A leucine partway along a helix near the target's N terminus lay at the centre of the binding site, flanked by other nonpolar side chains and a glutamate, with neighbouring loops and short stretches of strand completing the surface. The target was a DUF4871 domain-containing protein from Lysinibacillus, and the starting design was a 90-residue helical minibinder. All structures and binding changes described here were computational predictions rather than experimental observations.

Target sequence: MIQQDKSSKLVGEALAKEIEWKESEYFTSKNLSMIGEPQLLGFSHSKDEKIFARKTGKYGWHFWGNRVKTGEILSIKRTHQLTNKEIELVTDAKLLGPNSGADNHAPTNMTFPEGGMWKLDAYTDGRLIGSVYVKVEN

Starting binder sequence: SEEEELEQESIEEDAKYSSKFRLAALKEFHKLYQKSKTMQRIAAQYVNGKISYREAQNKLKAAMRALGVTDERIIKVAVNIAVRIMRRLQ

The two are predicted to dock like this:
């Protein structure tokens, strides 16, 4: 029963985690509003704004620390809560260096196909840097 | 693979419902799961490779019906999402 108890507990925890996805933190860097993880990564967005499904928005991704270098290629993998379908947005955007208090940045255009919670995993040169959770409105 | 095809089919089925409905279905599944040794056993069997993806779906639907859930839309969507989550634990 030890193996069954462990597996059933892991399932219960995974179900709860899926239900409890929450927006990442809003923060400010040199007067630019961002959502993400302070001192690691985020993209330009204000809590007073909404992200709407099927509308393309321009979002500046920003990175802090020495793990990310100018010229690296940014890509964003988007995962929709509940379906767990992954939609990869491969950008040819190279990181452009410092901006708004961040050590590196790149502009992106993103369009979300439906509302709900989305996890955005940011990769630079294939390395996962971090994740941002965002709420998308219908 | 057969599991990949079943998973993709389940995603397409769920897309017919709103995000709010899908979340409510999963919450109902989770509520029952916490109290049901039968559902817990079925999930463990699937995660441990003892039963197939389709067997897990069918047994969990039957378990929800036995616990009194009557809305087949809730049952289908809840089980689709839950088994996709379980598959990621393998």

Each variant was made from the running best, initially the starting design, and its substitutions were carried forward only where stated.

## Variant 1: H30I+L89M

The H30I+L89M form was predicted to perform on a par with the running best. Binder Ile30 kept the histidine's contacts with target Leu15 and Ile19 but not Ala16, while Met89 covered target Leu10, Val11 and Ala14 as leucine had. Both positions appeared to accept another medium-sized side chain.

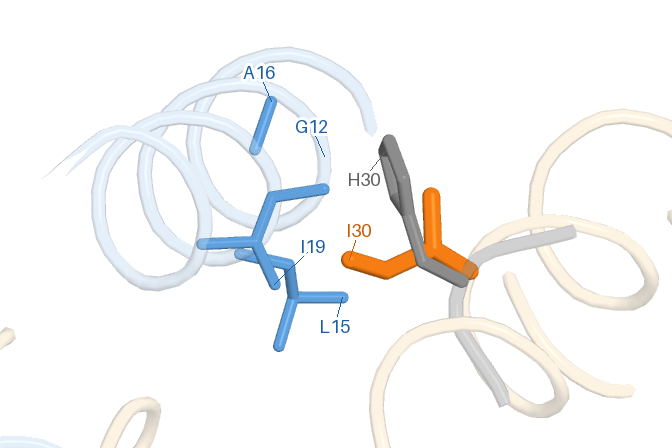
H30I beside target Gly12, Leu15, Ala16 and Ile19, with the old side chain gray, the new one orange and target residues blue. Throughout, dashed lines are the polar contacts of just the one model drawn; the text follows the consensus of the predictions, so the two can differ.

## Variant 2: R22M+K27Y

With R22M+K27Y, binding was expected to persist essentially unchanged. Binder Met22 exchanged the arginine's salt bridge to target Glu114 for packing against Thr83, and binder Tyr27 stayed on target Ile19. The salt bridge thus seemed replaceable.

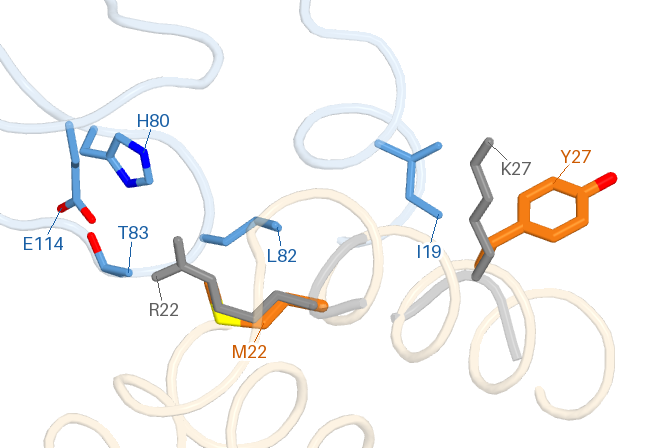
R22M+K27Y with target Ile19, His80, Leu82, Thr83 and Glu114.

## Variant 3: A15L+Y33I

Per the model, A15L+Y33I probably enhanced recognition of the target, and it became the running best. Binder Leu15 reached target Thr83 and Glu114, where alanine had made no stable contact. Binder Ile33 gave up the tyrosine's hydrogen bond to the target Ser8 backbone and only grazed Val11 and Leu15. Elsewhere, binder His30 gained a hydrogen bond to the target Gly12 backbone, and binder Arg22 traded its salt bridge for contact with target Thr83. The added packing from helix 1 may have helped, but neither substitution was tested alone.

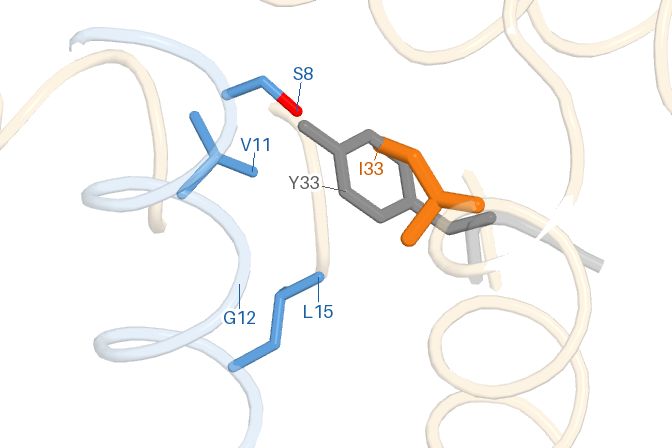
Y33I with target Ser8, Val11, Gly12 and Leu15.

## Variant 4: F29I

Predicted affinity for F29I was unaltered. Binder Phe29 had rested against target Leu15, whereas isoleucine found no lasting partner. Binder Leu26 picked up contact with that same leucine, perhaps compensating for the missing ring.

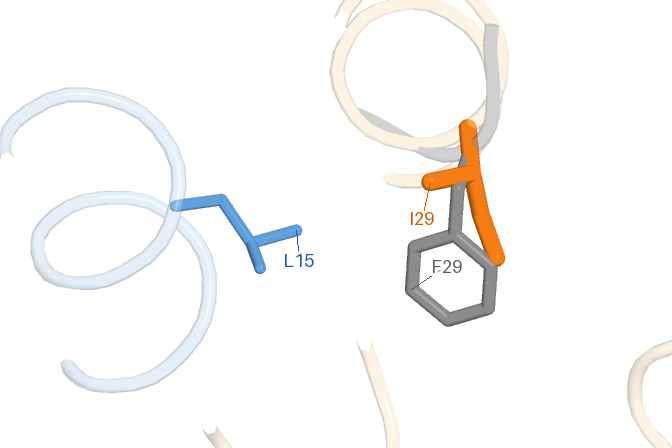
F29I with target Leu15.

## Variant 5: I85T

The I85T form was predicted to outperform the running best and replaced it. In helix 5, binder Thr85 retained contact with target Ala14 and Leu15 but no longer met Glu18. A smaller, more polar side chain may have suited the boundary between this nonpolar patch and the carboxylate. New contacts also formed between binder His30 and target Gly12, and between binder Leu89 and target Leu10.

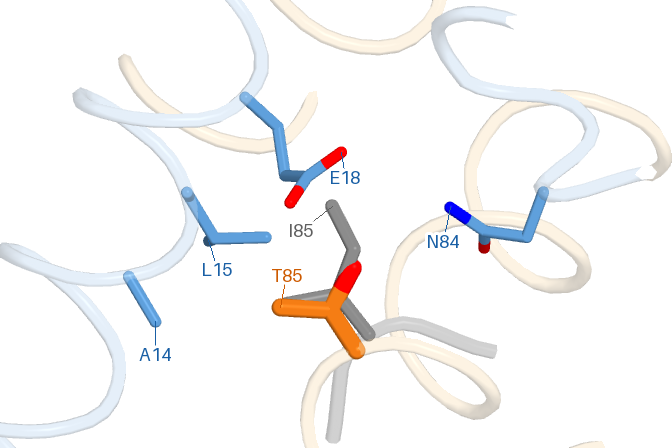
I85T with target Ala14, Leu15, Glu18 and Asn84.

## Variant 6: R22A+R88L

With R22A+R88L, binding was expected to weaken sharply. Binder Arg88 had formed a salt bridge with target Glu18 and a hydrogen bond with Asn84, neither of which leucine could supply. Binder Ala22 still met target Leu82 but fell short of Thr83. Losing the polar interactions was a plausible cause, although the two effects were not separated.

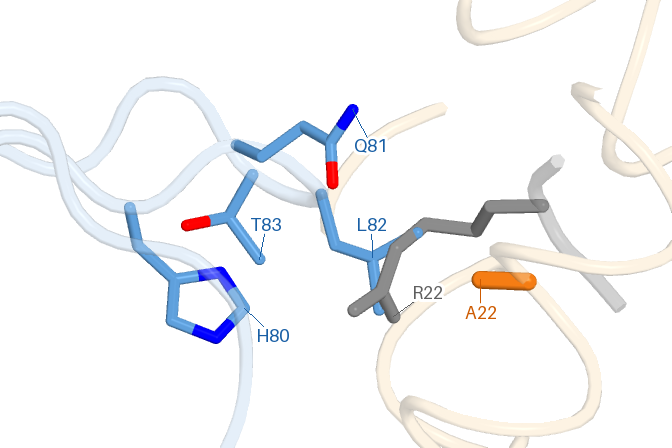
R22A with target His80, Gln81, Leu82 and Thr83.

## Variant 7: H30W+A82M

In the model, H30W+A82M severely impaired recognition. Binder Trp30 hydrogen-bonded to the backbone of target Ala16 instead of Gly12, a turn farther along the helix, while Met82, like alanine, only brushed target Leu15. The binder shifted, possibly to accommodate the indole, and its own Leu15 left target Thr83 and Glu114.

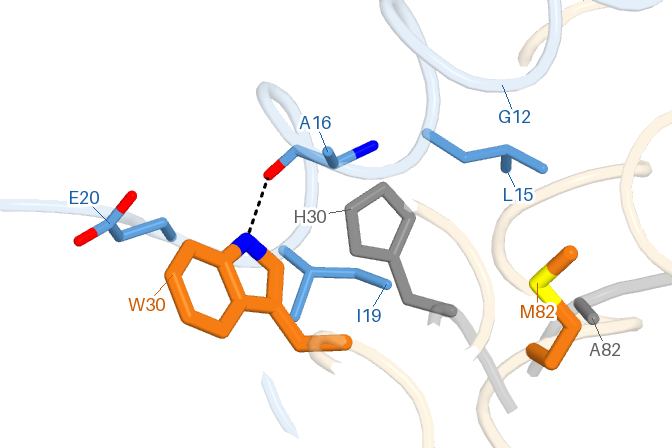
H30W+A82M with target Gly12, Leu15, Ala16, Ile19 and Glu20.

## Variant 8: L15M+R88Q

Computed affinity for L15M+R88Q was heavily compromised. Binder Met15 kept target Glu114 but lost Thr83. Binder Gln88, shorter than arginine and uncharged, lost the bridge to target Glu18 and scarcely reached Asn84. A restored salt bridge between binder Arg22 and target Glu114 evidently did not make up the difference.

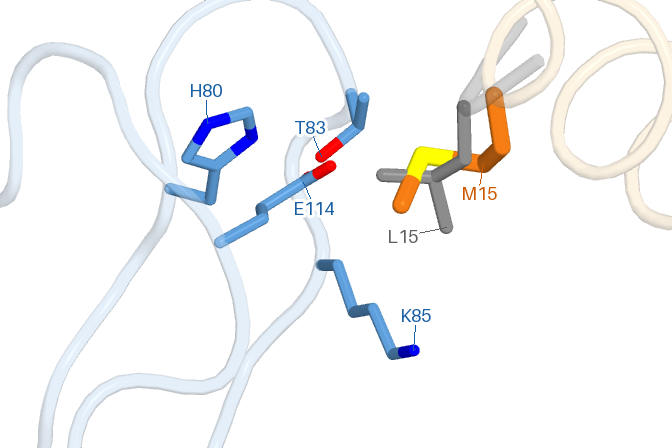
L15M with target His80, Thr83, Lys85 and Glu114.

## Variant 9: L23A+Q40Y

The L23A+Q40Y form was predicted to perform far worse than the running best. Binder Leu23 had spanned Ile19 on the target helix and Leu82 on the adjacent loop, whereas alanine made only marginal contact with Leu82. Binder Tyr40 lay against target Ser8 as glutamine had, so the lost hydrophobic packing seemed the likelier cause.

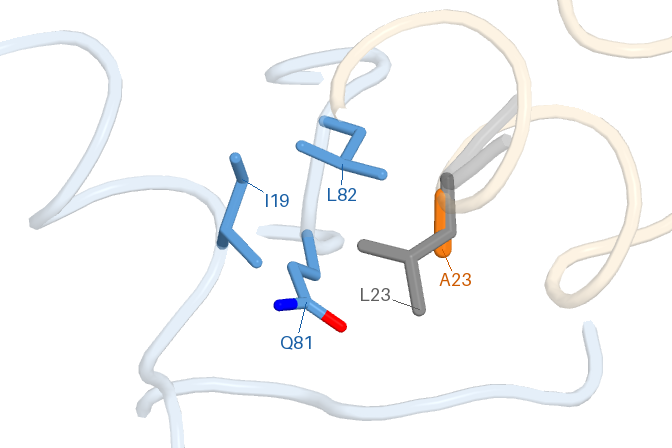
L23A with target Ile19, Gln81 and Leu82.

## Variant 10: I11D+R41Y

With I11D+R41Y, the association was expected to become much weaker. Binder Ile11 had lain against target Thr83 and Lys85, but aspartate hardly reached Thr83 and formed no salt bridge with the lysine. Binder Tyr41 kept little of the arginine's contact with target Gln4. Packing thus appeared to suffer at both ends of the interface.

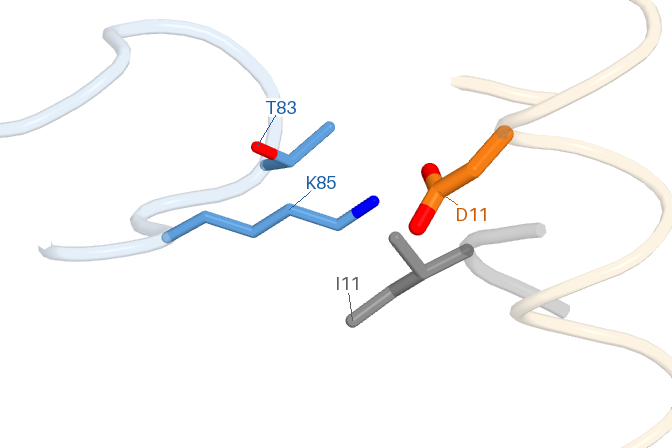
I11D with target Thr83 and Lys85.

## Variant 11: R22E+V47I

According to the model, R22E+V47I greatly impaired recognition. Binder Glu22 formed a salt bridge with target Lys22 in place of the arginine's packing against Leu82 and Thr83, while binder Ile47 remained peripheral. Binder Leu15 and Leu23 also lost their contacts with the target loops, suggesting that the new charge pair came at the expense of more useful packing.

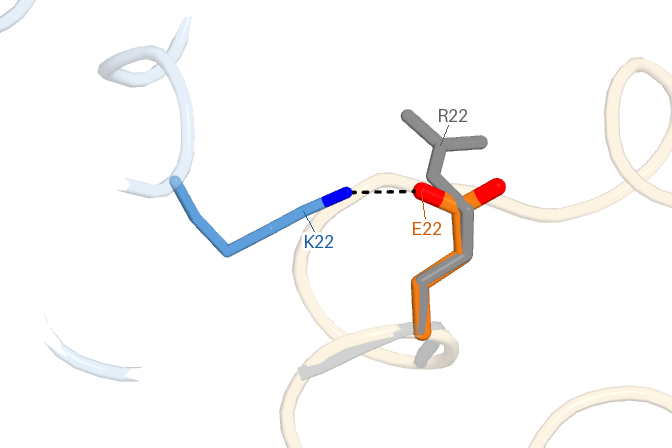
R22E with target Lys22, the old binder superimposed on the new pose.

## Variant 12: L15Y

Predicted affinity for L15Y was strongly reduced. Binder Tyr15 retained target Thr83 and Glu114, added Lys85 and hydrogen-bonded to Glu114, although binder His30 lost its packing against target Gly12. The contacts did not explain so large a decline, but this single substitution showed that the model preferred leucine here.

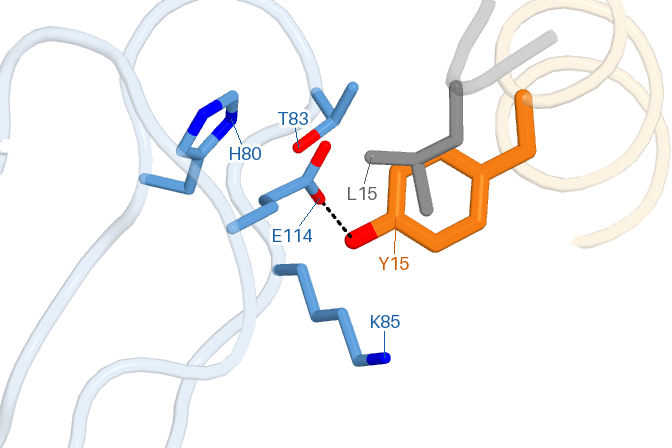
L15Y with target His80, Thr83, Lys85 and Glu114.

## Variant 13: I81V+R84L

The I81V+R84L form fell far below the running best in modelled binding. Binder Val81 preserved contact with target Leu82. Binder Arg84, however, had donated hydrogen bonds to the target backbone at Leu82 and Thr83, and leucine merely skimmed Asn84. The loop's carbonyl groups probably favored a long hydrogen-bond donor.

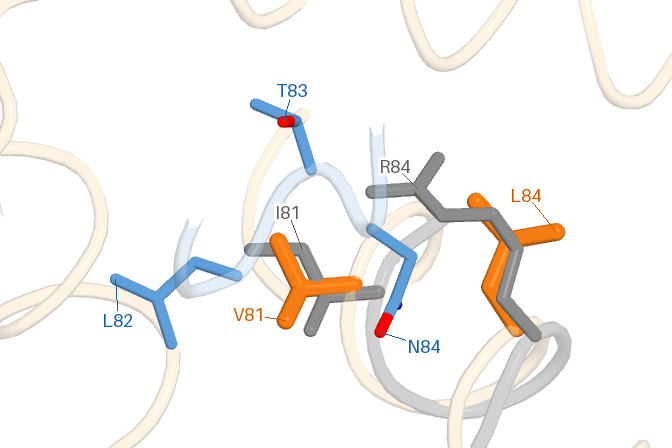
I81V+R84L with target Leu82, Thr83 and Asn84.

## Variant 14: Q40Y+R84M

With Q40Y+R84M, binding was expected to weaken. Binder Tyr40 reached target Gln4 as well as Ser8, but Met84 lost the arginine's backbone hydrogen bonds and sat loosely by target Leu82 and Thr83. Binder Arg88 also lost its hydrogen bond to target Asn84. The result again pointed to Arg84 without isolating it.

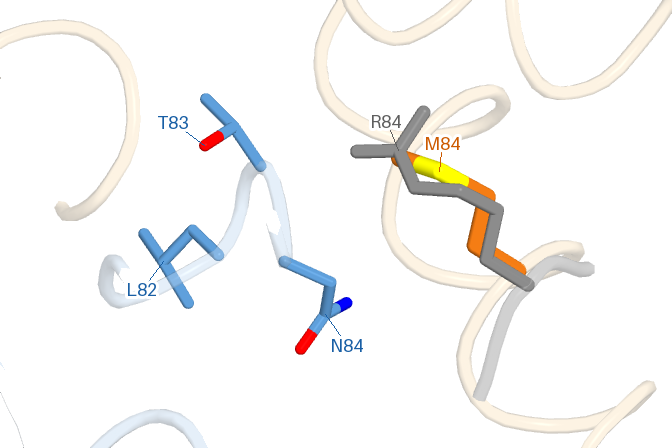
R84M with target Leu82, Thr83 and Asn84.

## Variant 15: F29W+K37S

Per the model, F29W+K37S markedly impaired recognition. Binder Trp29 met target Ile19 rather than Leu15, and Ser37 lost the lysine's faint contact with target Gln4. The binder moved, its Leu15 and Arg22 both leaving target Thr83. The resemblance to variant 7 suggested that tryptophan was too bulky for this part of helix 2.

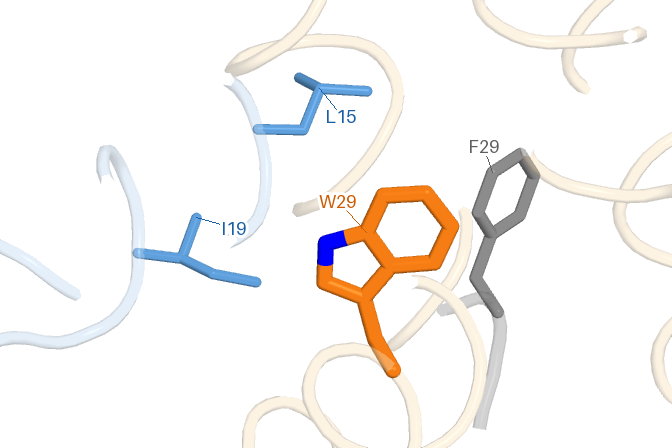
F29W with target Leu15 and Ile19.

## Variant 16: E5A

Computed affinity for E5A was essentially unchanged. Neither glutamate nor alanine at this position in binder helix 1 engaged the target steadily, and the interface was undisturbed.

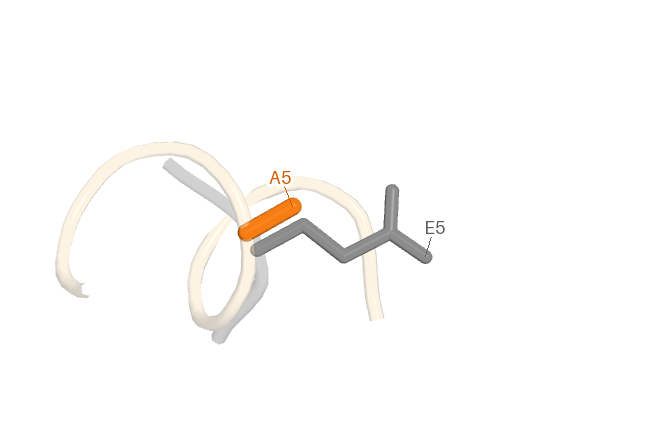
E5A, with no target residue near enough to be drawn.

## Variant 17: L26F+K37R

The L26F+K37R form was predicted to match the running best. Binder Phe26 extended the leucine's contact with target Ile19 to Leu15, Glu18 and Leu82, while Arg37, like lysine, only grazed target Gln4. Broader contact brought no evident benefit.

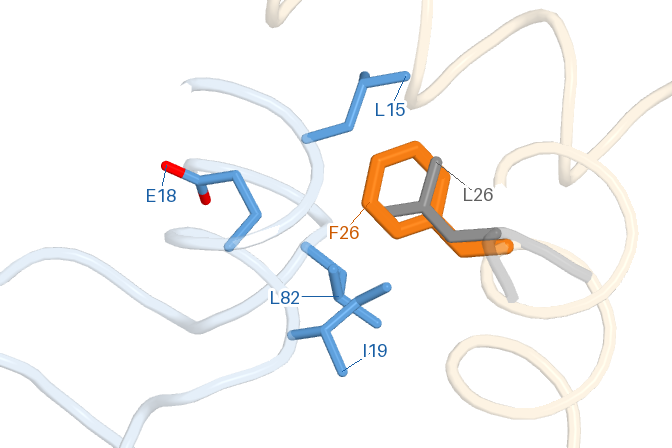
L26F with target Leu15, Glu18, Ile19 and Leu82.

## Variant 18: E7V+K50R

With E7V+K50R, binding was expected to strengthen, and the variant became the running best. Neither binder position 7, in helix 1, nor position 50, in a loop, had a stable target contact before or after, and binder Asn48 lost its hydrogen bond to target Ser7. The contacts left the gain unexplained.

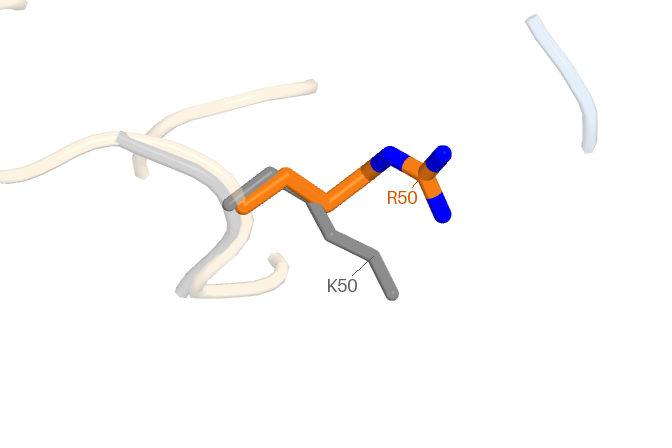
K50R, with no target residue near enough to be drawn.

## Variant 19: K27N+K37H

In the model, K27N+K37H probably left recognition intact. Binder Asn27 lay against target Ile19, as lysine and tyrosine had, and His37 gave up only a glancing contact with target Gln4. Neither lysine appeared essential.

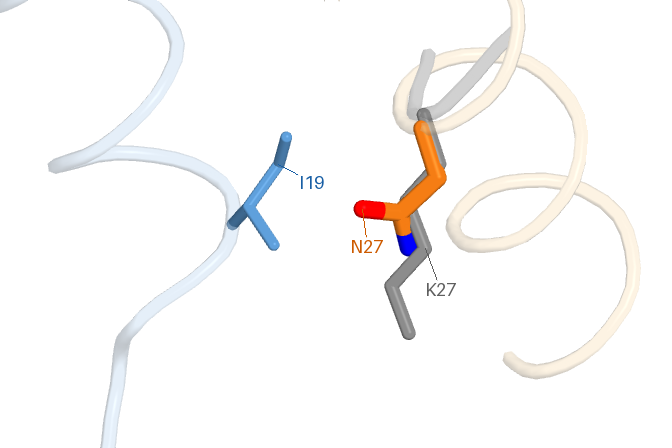
K27N with target Ile19.

## Final design and preferences of the target

The best design overall was variant 18, which carried E7V+A15L+Y33I+K50R+I85T and was predicted to bind far better than the starting design, with a confidently modelled interface.

Final binder sequence: SEEEELVQESIEEDLKYSSKFRLAALKEFHKLIQKSKTMQRIAAQYVNGRISYREAQNKLKAAMRALGVTDERIIKVAVNIAVRTMRRLQ

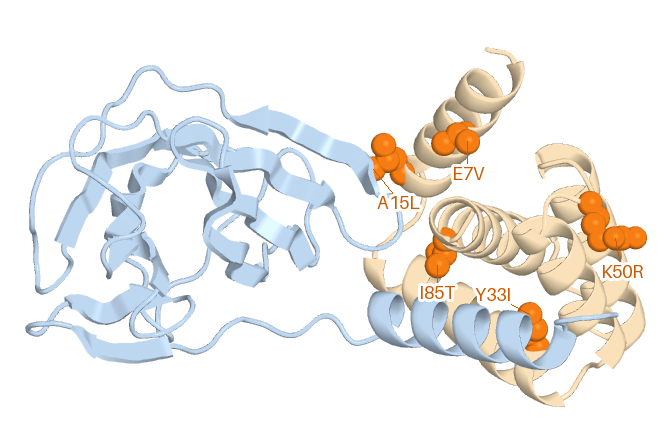
The final complex, with the target pale blue, the binder pale orange and side chains that differ from the start as orange spheres.

The predictions favored a binder that held the target helix and the neighbouring loops together. Along the target helix, from Leu10 to Ile19, this meant mostly nonpolar packing from binder Leu26, Phe29, Met86 and Leu89, with histidine at position 30 and threonine rather than isoleucine at 85. Toward target Leu82, Thr83 and Lys85, it meant aliphatic side chains at binder positions 11, 15, 23 and 81. The principal polar anchors appeared to be binder Arg84, at the target Leu82 backbone, and binder Arg88, at target Glu18 and Asn84, although both inferences rested on paired substitutions.

The predictions disfavored tyrosine at binder position 15, as well as variants that removed either anchoring arginine, shortened Leu23 to alanine, placed an acidic residue at 11 or 22, or introduced tryptophan at 29 or 30. Binder positions 5, 26 and 27 tolerated the changes tried. Overall, they favored preserving the fit across helix and loops over simply adding bulk or contacts.